The target was a putative polysaccharide deacetylase family protein from Desulfovibrionaceae: MENGTTTYEGWIYGIGEWQYSKISKLLKSAFPDVSYEYLDDNTGTVWISGPSPMFEEDEDNLLATFDLVADQIIESGKGVLLSKKWDNHGSVELKSYEFGSKTWTQKDFQLGA

The starting binder was a 126-residue nanobody, numbered sequentially along its chain: QVQLQESGGGLVQAGGSLRLSCAASGGTLSLYDNAWFRQAPGKAREFAAGISAFEDDTDYEDSVKGRFTISRDNAKNTMYLQMNSLKPEDTAVYYCAADFGYDDDYGDWNNNFAYWGKGTQVTVSS

The predicted pose of the binder on its target:
Amino acid sequence: MENGTTTYEGWIYGIGEWQYSKISKLLKSAFPDVSYEYLDDNTGTVWISGPSPMFEEDEDNLLATFDLVADQIIESGKGVLLSKKWDNHGSVELKSYEFGSKTWTQKDFQLGA
Amino acid sequence: QVQLQESGGGLVQAGGSLRLSCAASGGTLSLYDNAWFRQAPGKAREFAAGISAFEDDTDYEDSVKGRFTISRDNAKNTMYLQMNSLKPEDTAVYYCAADFGYDDDYGDWNNNFAYWGKGTQVTVSS
Repeated sequence: MENGTTTYEGWIYGIGEWQYSKISKLLKSAFPDVSYEYLDDNTGTVWISGPSPMFEEDEDNLLATFDLVADQIIESGKGVLLSKKWDNHGSVELKSYEFGSKTWTQKDFQLGA
Repeated sequence: QVQLQESGGGLVQAGGSLRLSCAASGGTLSLYDNAWFRQAPGKAREFAAGISAFEDDTDYEDSVKGRFTISRDNAKNTMYLQMNSLKPEDTAVYYCAADFGYDDDYGDWNNNFAYWGKGTQVTVSS
């Protein structure tokens, strides 16, 4: 599943168990590999990997999901999610989504062209 | 803060139909569990119909199955309750509600929802 499929990989630190319970169903529906590692004292890390067919045709819902996830991040939290999409011509569209408490930012890269 | 506003209530004859709308702002409805609850005079507010976050799985209270249909239009950020074959016992204030889609709460429509509309009156006359 290489051409045209966007794959995601990354982690978000600073999400407690209660906060994760609010978003875990959505994340597991959206991504095939989601895990949560409880660290201590009401925080942990969410790990995400794989394609997301659910978001392939609906970037607006992807970004709305990122808003909801960011709302769950504690002040000292941070994360990064990288997306990679290959086109039919050997180019790759790479984006990084950098998360903090109640915020995220996007950086786009064009490789090959 | 998700904000919910119902519309479409009113007076209708038994056997008739109504369509309720619940417009949302401040959040994307499809990312939450959405539900309609109703409160008949002198009774507790109770679940009528629900639609799950993102996956659009629906559930209905037994007395409305086959007569009521819940749906969601994501482009308009609005959910609907189509009510057909209305009976006098359907008379109630109808509330729309939205809640986070907790893993262990799927299909449990008795939990306190995080966000509520103000309600719209439906009156079914015989």

The site was a helical surface of the target, with Trp18, Ser21, Lys22, Ser24, Lys25, Leu26, Lys28 and Ser29 on one stretch and Asn61, Ala64, Thr65 and Leu68 on another. The nanobody met it with all three binding loops, CDR1, CDR2 and CDR3. Structures and outcomes here are model predictions, so experiments might disagree. Each variant was made from the best design so far, called the template, and compared with it.

## Variant 1: position 102

Tyr102 to Ser removed a CDR3 ring that rested against the target's Trp18, Ser21 and Lys22. The modelled interaction became much weaker, and the nanobody had no reliable placement. Serine was probably too small to cover the surface beneath the ring.

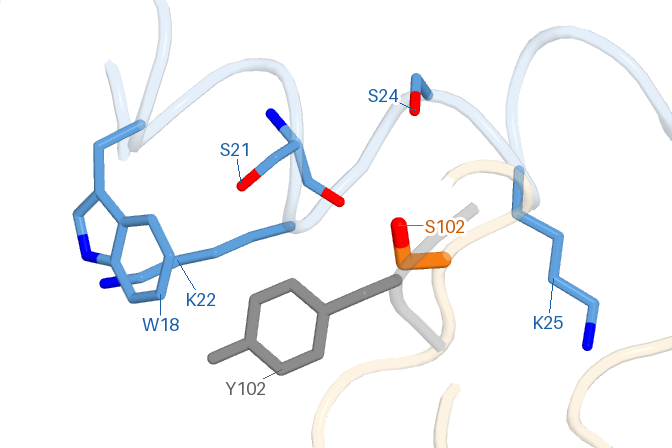
Tyr102 to Ser on the template's pose, with the old side chain gray, the new one orange, and target residues including Trp18, Ser21 and Lys22 blue. Only one of the repeated predictions is pictured each time, with dashes for its possible hydrogen bonds; the text goes by what most predictions agree on, which may be fewer bonds.

## Variant 2: positions 52 and 100

Ser52 to Asn in CDR2 came with Phe100 to Glu in CDR3. The serine had grazed target Lys25, while the phenylalanine lay against target Lys22. The pair greatly weakened the modelled interaction and left the pose uncertain. Lysine's hydrocarbon stem may have suited a ring better than a carboxylate, though either mutation could have been responsible.

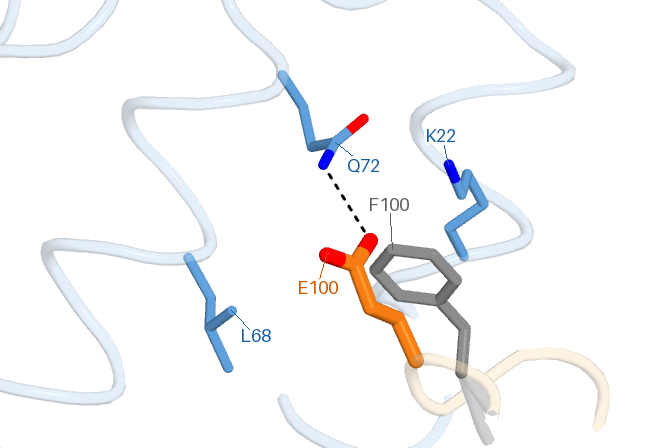
Phe100 to Glu, with target Lys22, Leu68 and Gln72.

## Variant 3: position 54

Phe54 to Tyr added a hydroxyl to a CDR2 ring that touched target Leu26, Met54, Phe55 and Asn61. The modelled interaction held about level, so the template stayed. Tyrosine kept Leu26 and Met54 and hydrogen-bonded to the Leu26 backbone, perhaps offsetting the packing it lost on Phe55 and Asn61.

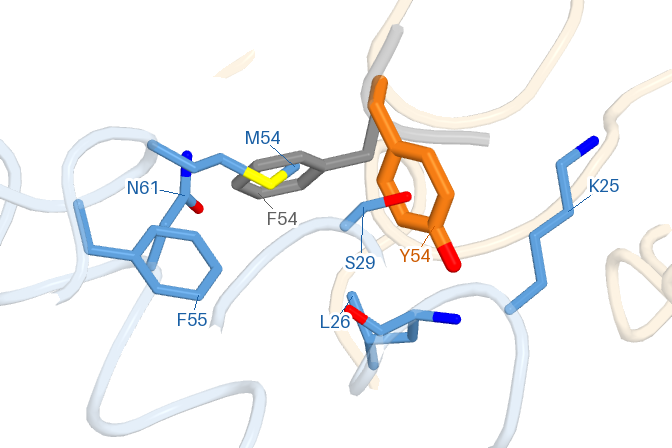
Phe54 to Tyr among target residues including Leu26, Met54, Phe55 and Asn61.

## Variant 4: positions 55 and 101

Glu55 to Thr changed a CDR2 residue that brushed target Ser29, and Gly101 to Glu changed a CDR3 residue that skimmed target Ser21, Lys22 and Lys25. A far weaker modelled interaction followed, with no dependable pose. Glutamate may have been too bulky at 101 despite the nearby lysines, but its effect was not isolated.

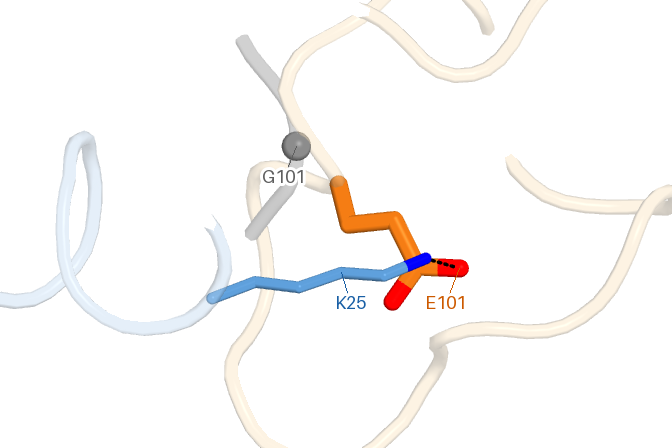
Gly101 to Glu beside target Lys25.

## Variant 5: positions 101 and 103

Gly101 to Tyr was paired with Asp103 to Gln, also in CDR3. The glycine made only light contact, whereas the aspartate hydrogen-bonded to target Ser24, leaned on Lys25 and formed a salt bridge with Lys28. The modelled interaction weakened sharply, and no convincing pose emerged. Crowding at 101 and the lost charge at 103 were both plausible causes.

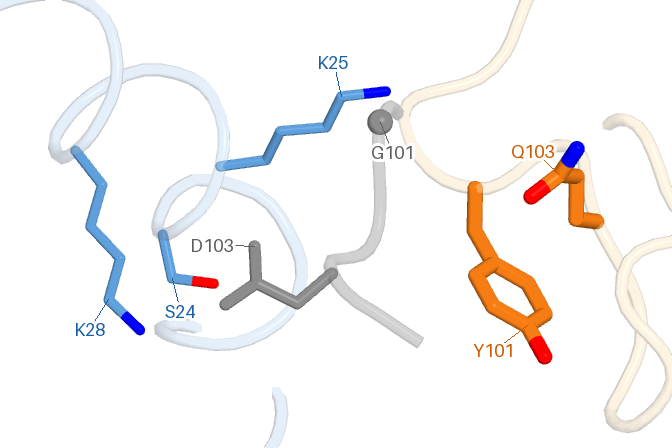
Gly101 to Tyr and Asp103 to Gln on the template's pose, with target Ser24, Lys25 and Lys28.

## Variant 6: position 106

Tyr106 to Thr altered a CDR3 residue with no consistent target contact. The modelled interaction came out much weaker, without a trustworthy pose. Contacts did not explain this, although the tyrosine may have supported the shape of its own loop.

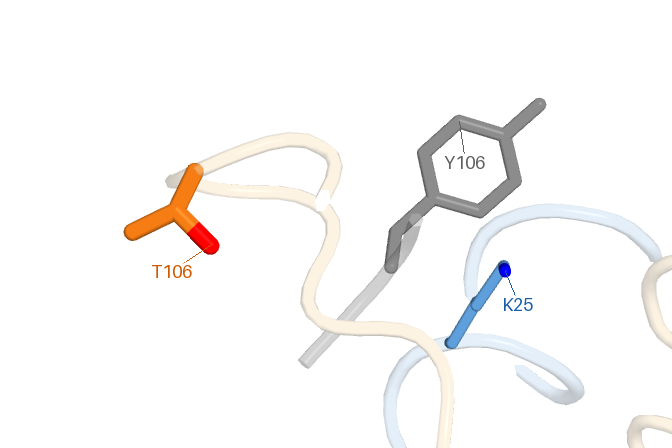
Tyr106 to Thr on the template's pose, with target Lys25.

## Variant 7: position 28

Thr28 to His enlarged a CDR1 residue that just reached target Asn61 and Ala64. The modelled interaction was essentially unchanged, and the mutation was not kept. Histidine settled against Ala64 and binder Phe100 gained contact with target Leu68, while binder Asp33 lost its salt bridge to target Lys25. These shifts may have cancelled out.

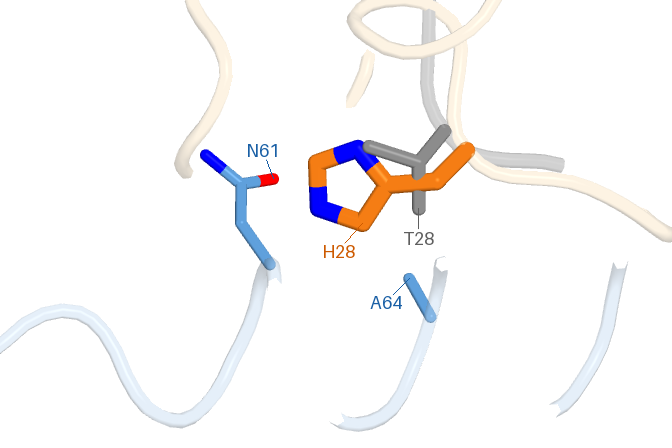
Thr28 to His near target Asn61 and Ala64.

## Variant 8: position 102

Tyr102 to Thr put a short, branched side chain in place of the ring on target Trp18, Ser21 and Lys22. This made the modelled interaction far weaker and the placement unreliable. Like serine, threonine offered a hydroxyl but presumably too little surface.

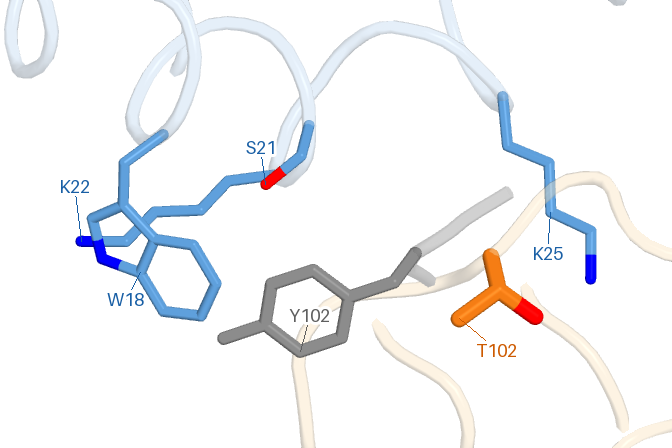
Tyr102 to Thr on the template's pose, with target Trp18, Ser21, Lys22 and Lys25.

## Variant 9: position 101

Gly101 to Pro replaced the flexible residue that skimmed target Ser21, Lys22 and Lys25. The modelled interaction got stronger, and this variant became the template.

Proline touched the same residues just as lightly. Elsewhere, binder Phe54 gained packing on target Lys25 and binder Phe100 on target Leu68, while binder Asp33 lost its salt bridge. Proline restricts the backbone with little added bulk, so it may have held CDR3 in a favorable shape.

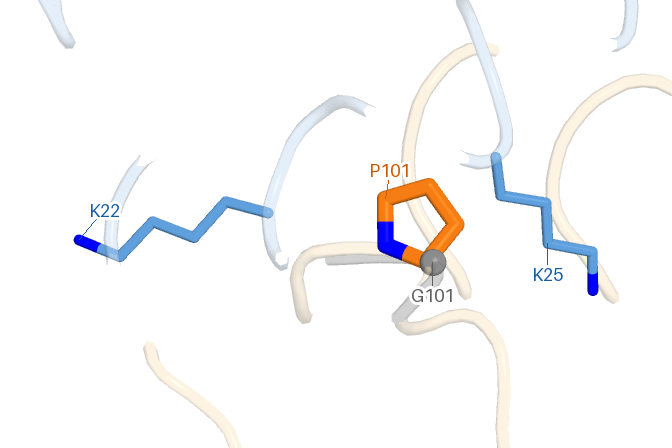
Gly101 to Pro beside target Lys22 and Lys25.

## Variant 10: positions 31, 102 and 103

Leu31 to Gly, Tyr102 to His and Asp103 to Ser came together. On the target, the CDR1 leucine had touched Leu26 and Ala64, the tyrosine had covered Trp18, Ser21 and Lys22, and the aspartate had hydrogen-bonded to Ser24 and the Lys25 backbone. The modelled interaction was much weaker, with no clear pose. Shrinking all three probably sacrificed both packing and polar contacts.

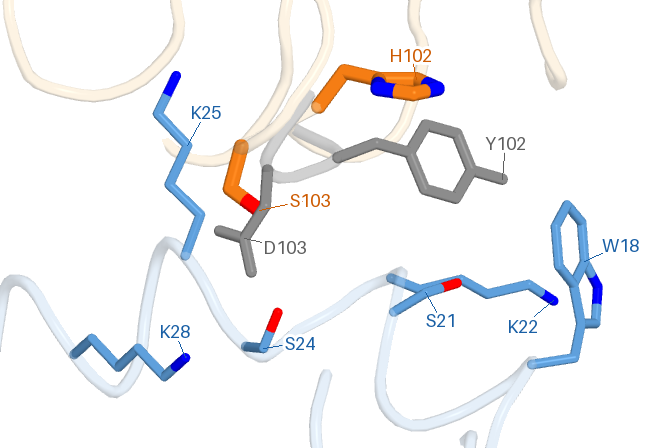
Tyr102 to His and Asp103 to Ser on the template's pose, with target residues including Trp18, Ser24 and Lys28.

## Variant 11: positions 30 and 103

Ser30 to Asn changed a CDR1 residue that grazed target Asn61, and Asp103 to Glu lengthened the acid contacting target Ser24 and Lys25. Together they strengthened the modelled interaction, and both entered the template.

Asn30 still only grazed Asn61. Glu103 lost the hydrogen bond to the Lys25 backbone but kept the one to Ser24, lay along Lys25 and Lys28, and formed a salt bridge with Lys28. Its longer reach may have helped, though this variant did not separate the two mutations.

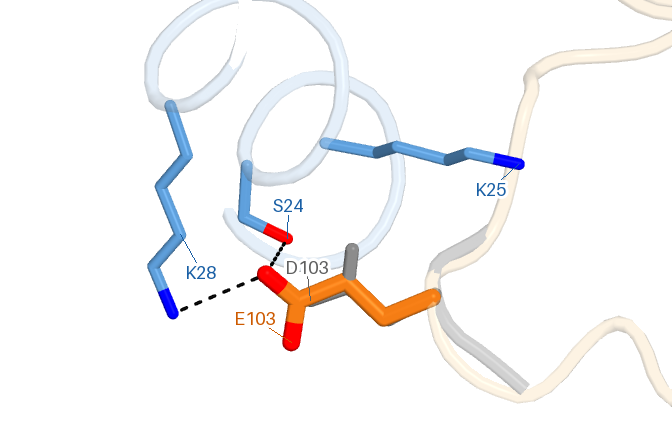
Asp103 to Glu, with target Ser24, Lys25 and Lys28.

## Variant 12: positions 28, 31 and 100

This variant combined Thr28 to Leu, Leu31 to Arg and Phe100 to Leu. The threonine had brushed target Asn61 and Ala64, the leucine had sat on Leu26 and Ala64, and the phenylalanine on Lys22 and Leu68. The modelled interaction weakened greatly, leaving no credible pose. A positive charge on a nonpolar patch was one possible cause, and the missing ring at 100 another.

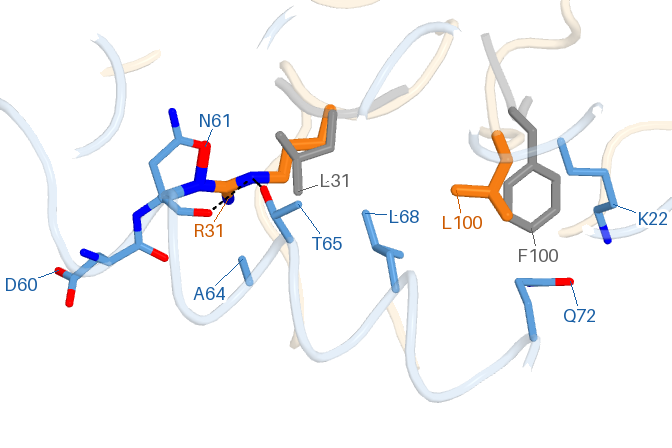
Leu31 to Arg and Phe100 to Leu, with target residues including Lys22, Ala64 and Leu68.

## Variant 13: position 102

Tyr102 to Thr recurred on the updated template, where the ring still covered target Trp18, Ser21 and Lys22. Again the modelled interaction was far weaker and the pose unresolved. The mutations adopted in between apparently could not compensate for the ring.

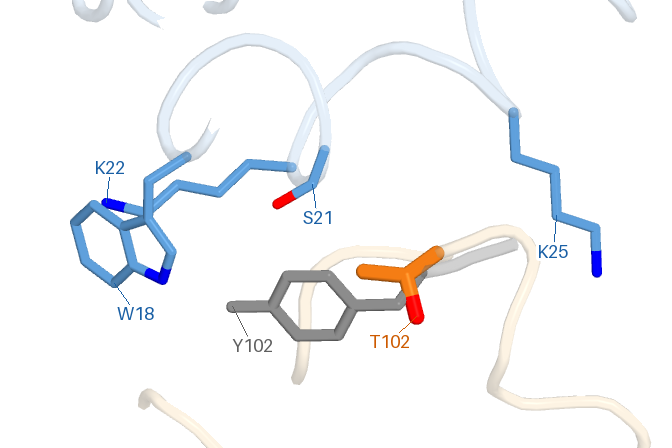
Tyr102 to Thr, with target Trp18, Ser21, Lys22 and Lys25.

## Variant 14: positions 54, 101 and 102

Phe54 to Arg was joined by Pro101 to Val and Tyr102 to Lys. The phenylalanine had contacted target Lys25, Leu26, Ser29 and Met54, the proline had skimmed Lys22 and Lys25, and the tyrosine had occupied its patch by Trp18. The result was a much weaker modelled interaction with no settled placement. Trading rings for positive charges near the target's lysines may have cost packing and added repulsion.

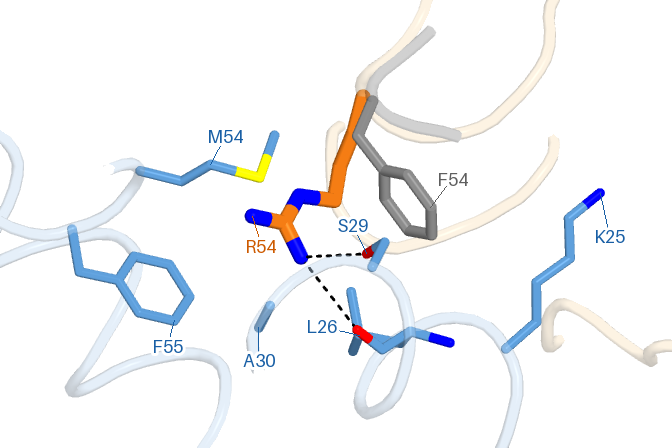
Phe54 to Arg, with target residues including Lys25, Leu26, Ser29 and Met54.

## Variant 15: positions 32 and 102

Tyr32 to Gln replaced a CDR1 ring on target Leu68, and Tyr102 to Ile replaced the one on target Trp18, Ser21 and Lys22. The modelled interaction grew far weaker, and the pose was doubtful. Isoleucine is hydrophobic but may have been a poor substitute for a flat ring, although losing Tyr32 could also have mattered.

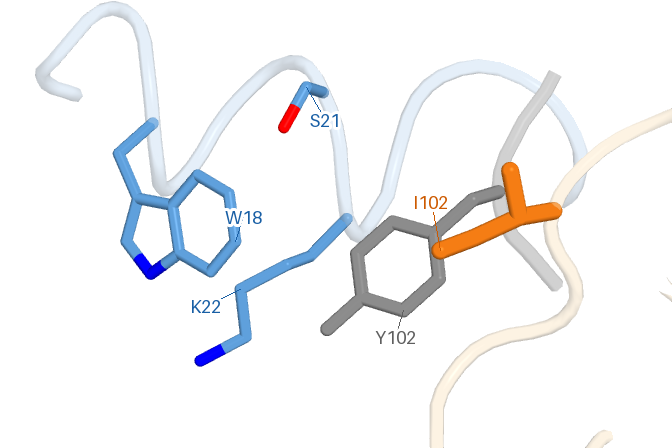
Tyr102 to Ile, with target Trp18, Ser21 and Lys22.

## Variant 16: positions 54, 100 and 105

Phe54 to Leu, Phe100 to Tyr and Asp105 to Glu were made at once. The first ring had touched target Lys25, Leu26, Ser29 and Met54, and the second Lys22 and Leu68, while the CDR3 aspartate had no lasting contact. The modelled interaction became stronger, and all three were carried forward.

Leu54 rested on target Leu26 and Tyr100 on target Lys22, while Glu105 found no regular partner. Binder Pro101 now also packed against Leu26. The loops may have seated differently, but the contacts did not clearly explain the gain or single out a mutation.

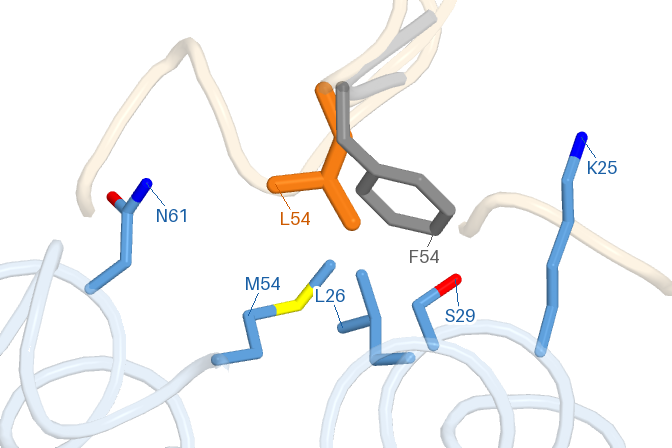
Phe54 to Leu, with target residues including Lys25, Leu26 and Met54.

## Variant 17: position 102

Tyr102 to Phe took the hydroxyl off a ring that now lay on target Ser21 and Lys22. The modelled interaction stayed about the same, and the template kept tyrosine. Phenylalanine held those contacts and also reached target Trp18, suggesting that the ring mattered more than the hydroxyl.

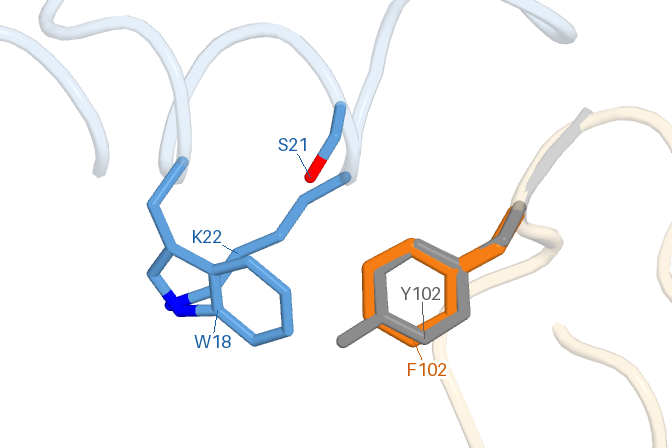
Tyr102 to Phe beside target Trp18, Ser21 and Lys22.

## Variant 18: position 103

Glu103 to Asp shortened the acid that lay along target Ser24, Lys25 and Lys28, with a hydrogen bond to Ser24 and a salt bridge to Lys28. The modelled interaction got weaker, so glutamate stayed. Aspartate retained only the salt bridge. It had reached Ser24 in earlier templates, but in this one the extra methylene seemed necessary to maintain the other contacts.

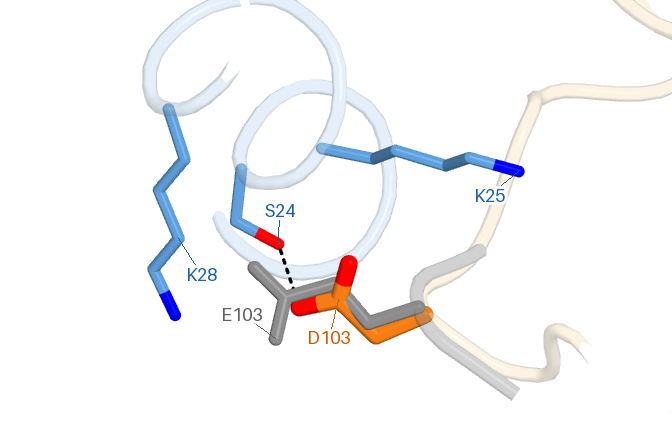
Glu103 to Asp, with target Ser24, Lys25 and Lys28.

## The best design

Variant 16 was the best overall, with a modelled interaction far stronger than the starting nanobody's. It carried Ser30 to Asn, Phe54 to Leu, Phe100 to Tyr, Gly101 to Pro, Asp103 to Glu and Asp105 to Glu, and its interface was predicted with confidence.

Its sequence was: QVQLQESGGGLVQAGGSLRLSCAASGGTLNLYDNAWFRQAPGKAREFAAGISALEDDTDYEDSVKGRFTISRDNAKNTMYLQMNSLKPEDTAVYYCAADYPYEDEYGDWNNNFAYWGKGTQVTVSS

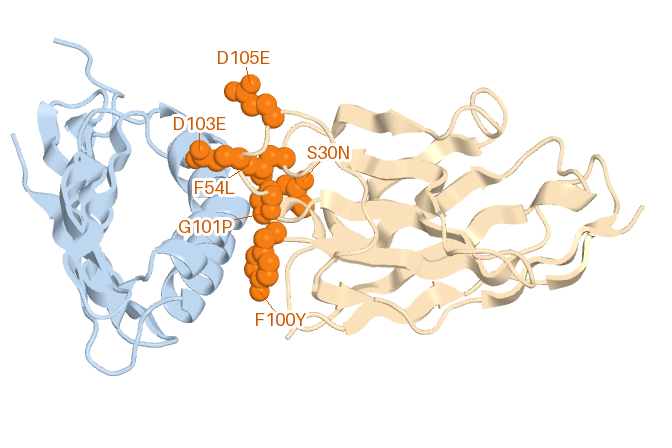
The whole complex, with the target pale blue, the binder pale orange, and side chains that differ from the start as orange spheres.

## What the predictions favored

The predictions favored an interface built around binder positions 100 to 103. The clearest preferences were tyrosine or phenylalanine at 102 against target Ser21 and Lys22, proline at 101 beside target Leu26, and glutamate at 103 spanning target Ser24, Lys25 and Lys28. Every template also had a ring at 100 on target Lys22, though that position was never changed alone.

Around this core, binder Leu31 covered target Leu26 and Ala64, and binder position 54 accommodated leucine, phenylalanine or tyrosine against Leu26. Binder Thr28 rested on target Ala64, and binder Asn30 hydrogen-bonded to target Asn61. The salt bridge from binder Asp33 appeared dispensable.

The predictions disfavored small polar residues at 102 and threonine in place of Tyr106, even though that tyrosine had no steady hold on the target. With less certainty, because the mutations came in groups, they also argued against large side chains at 101, losing the acid at 103, and placing positive charges at 31, 54 or 102 opposite this lysine-rich site.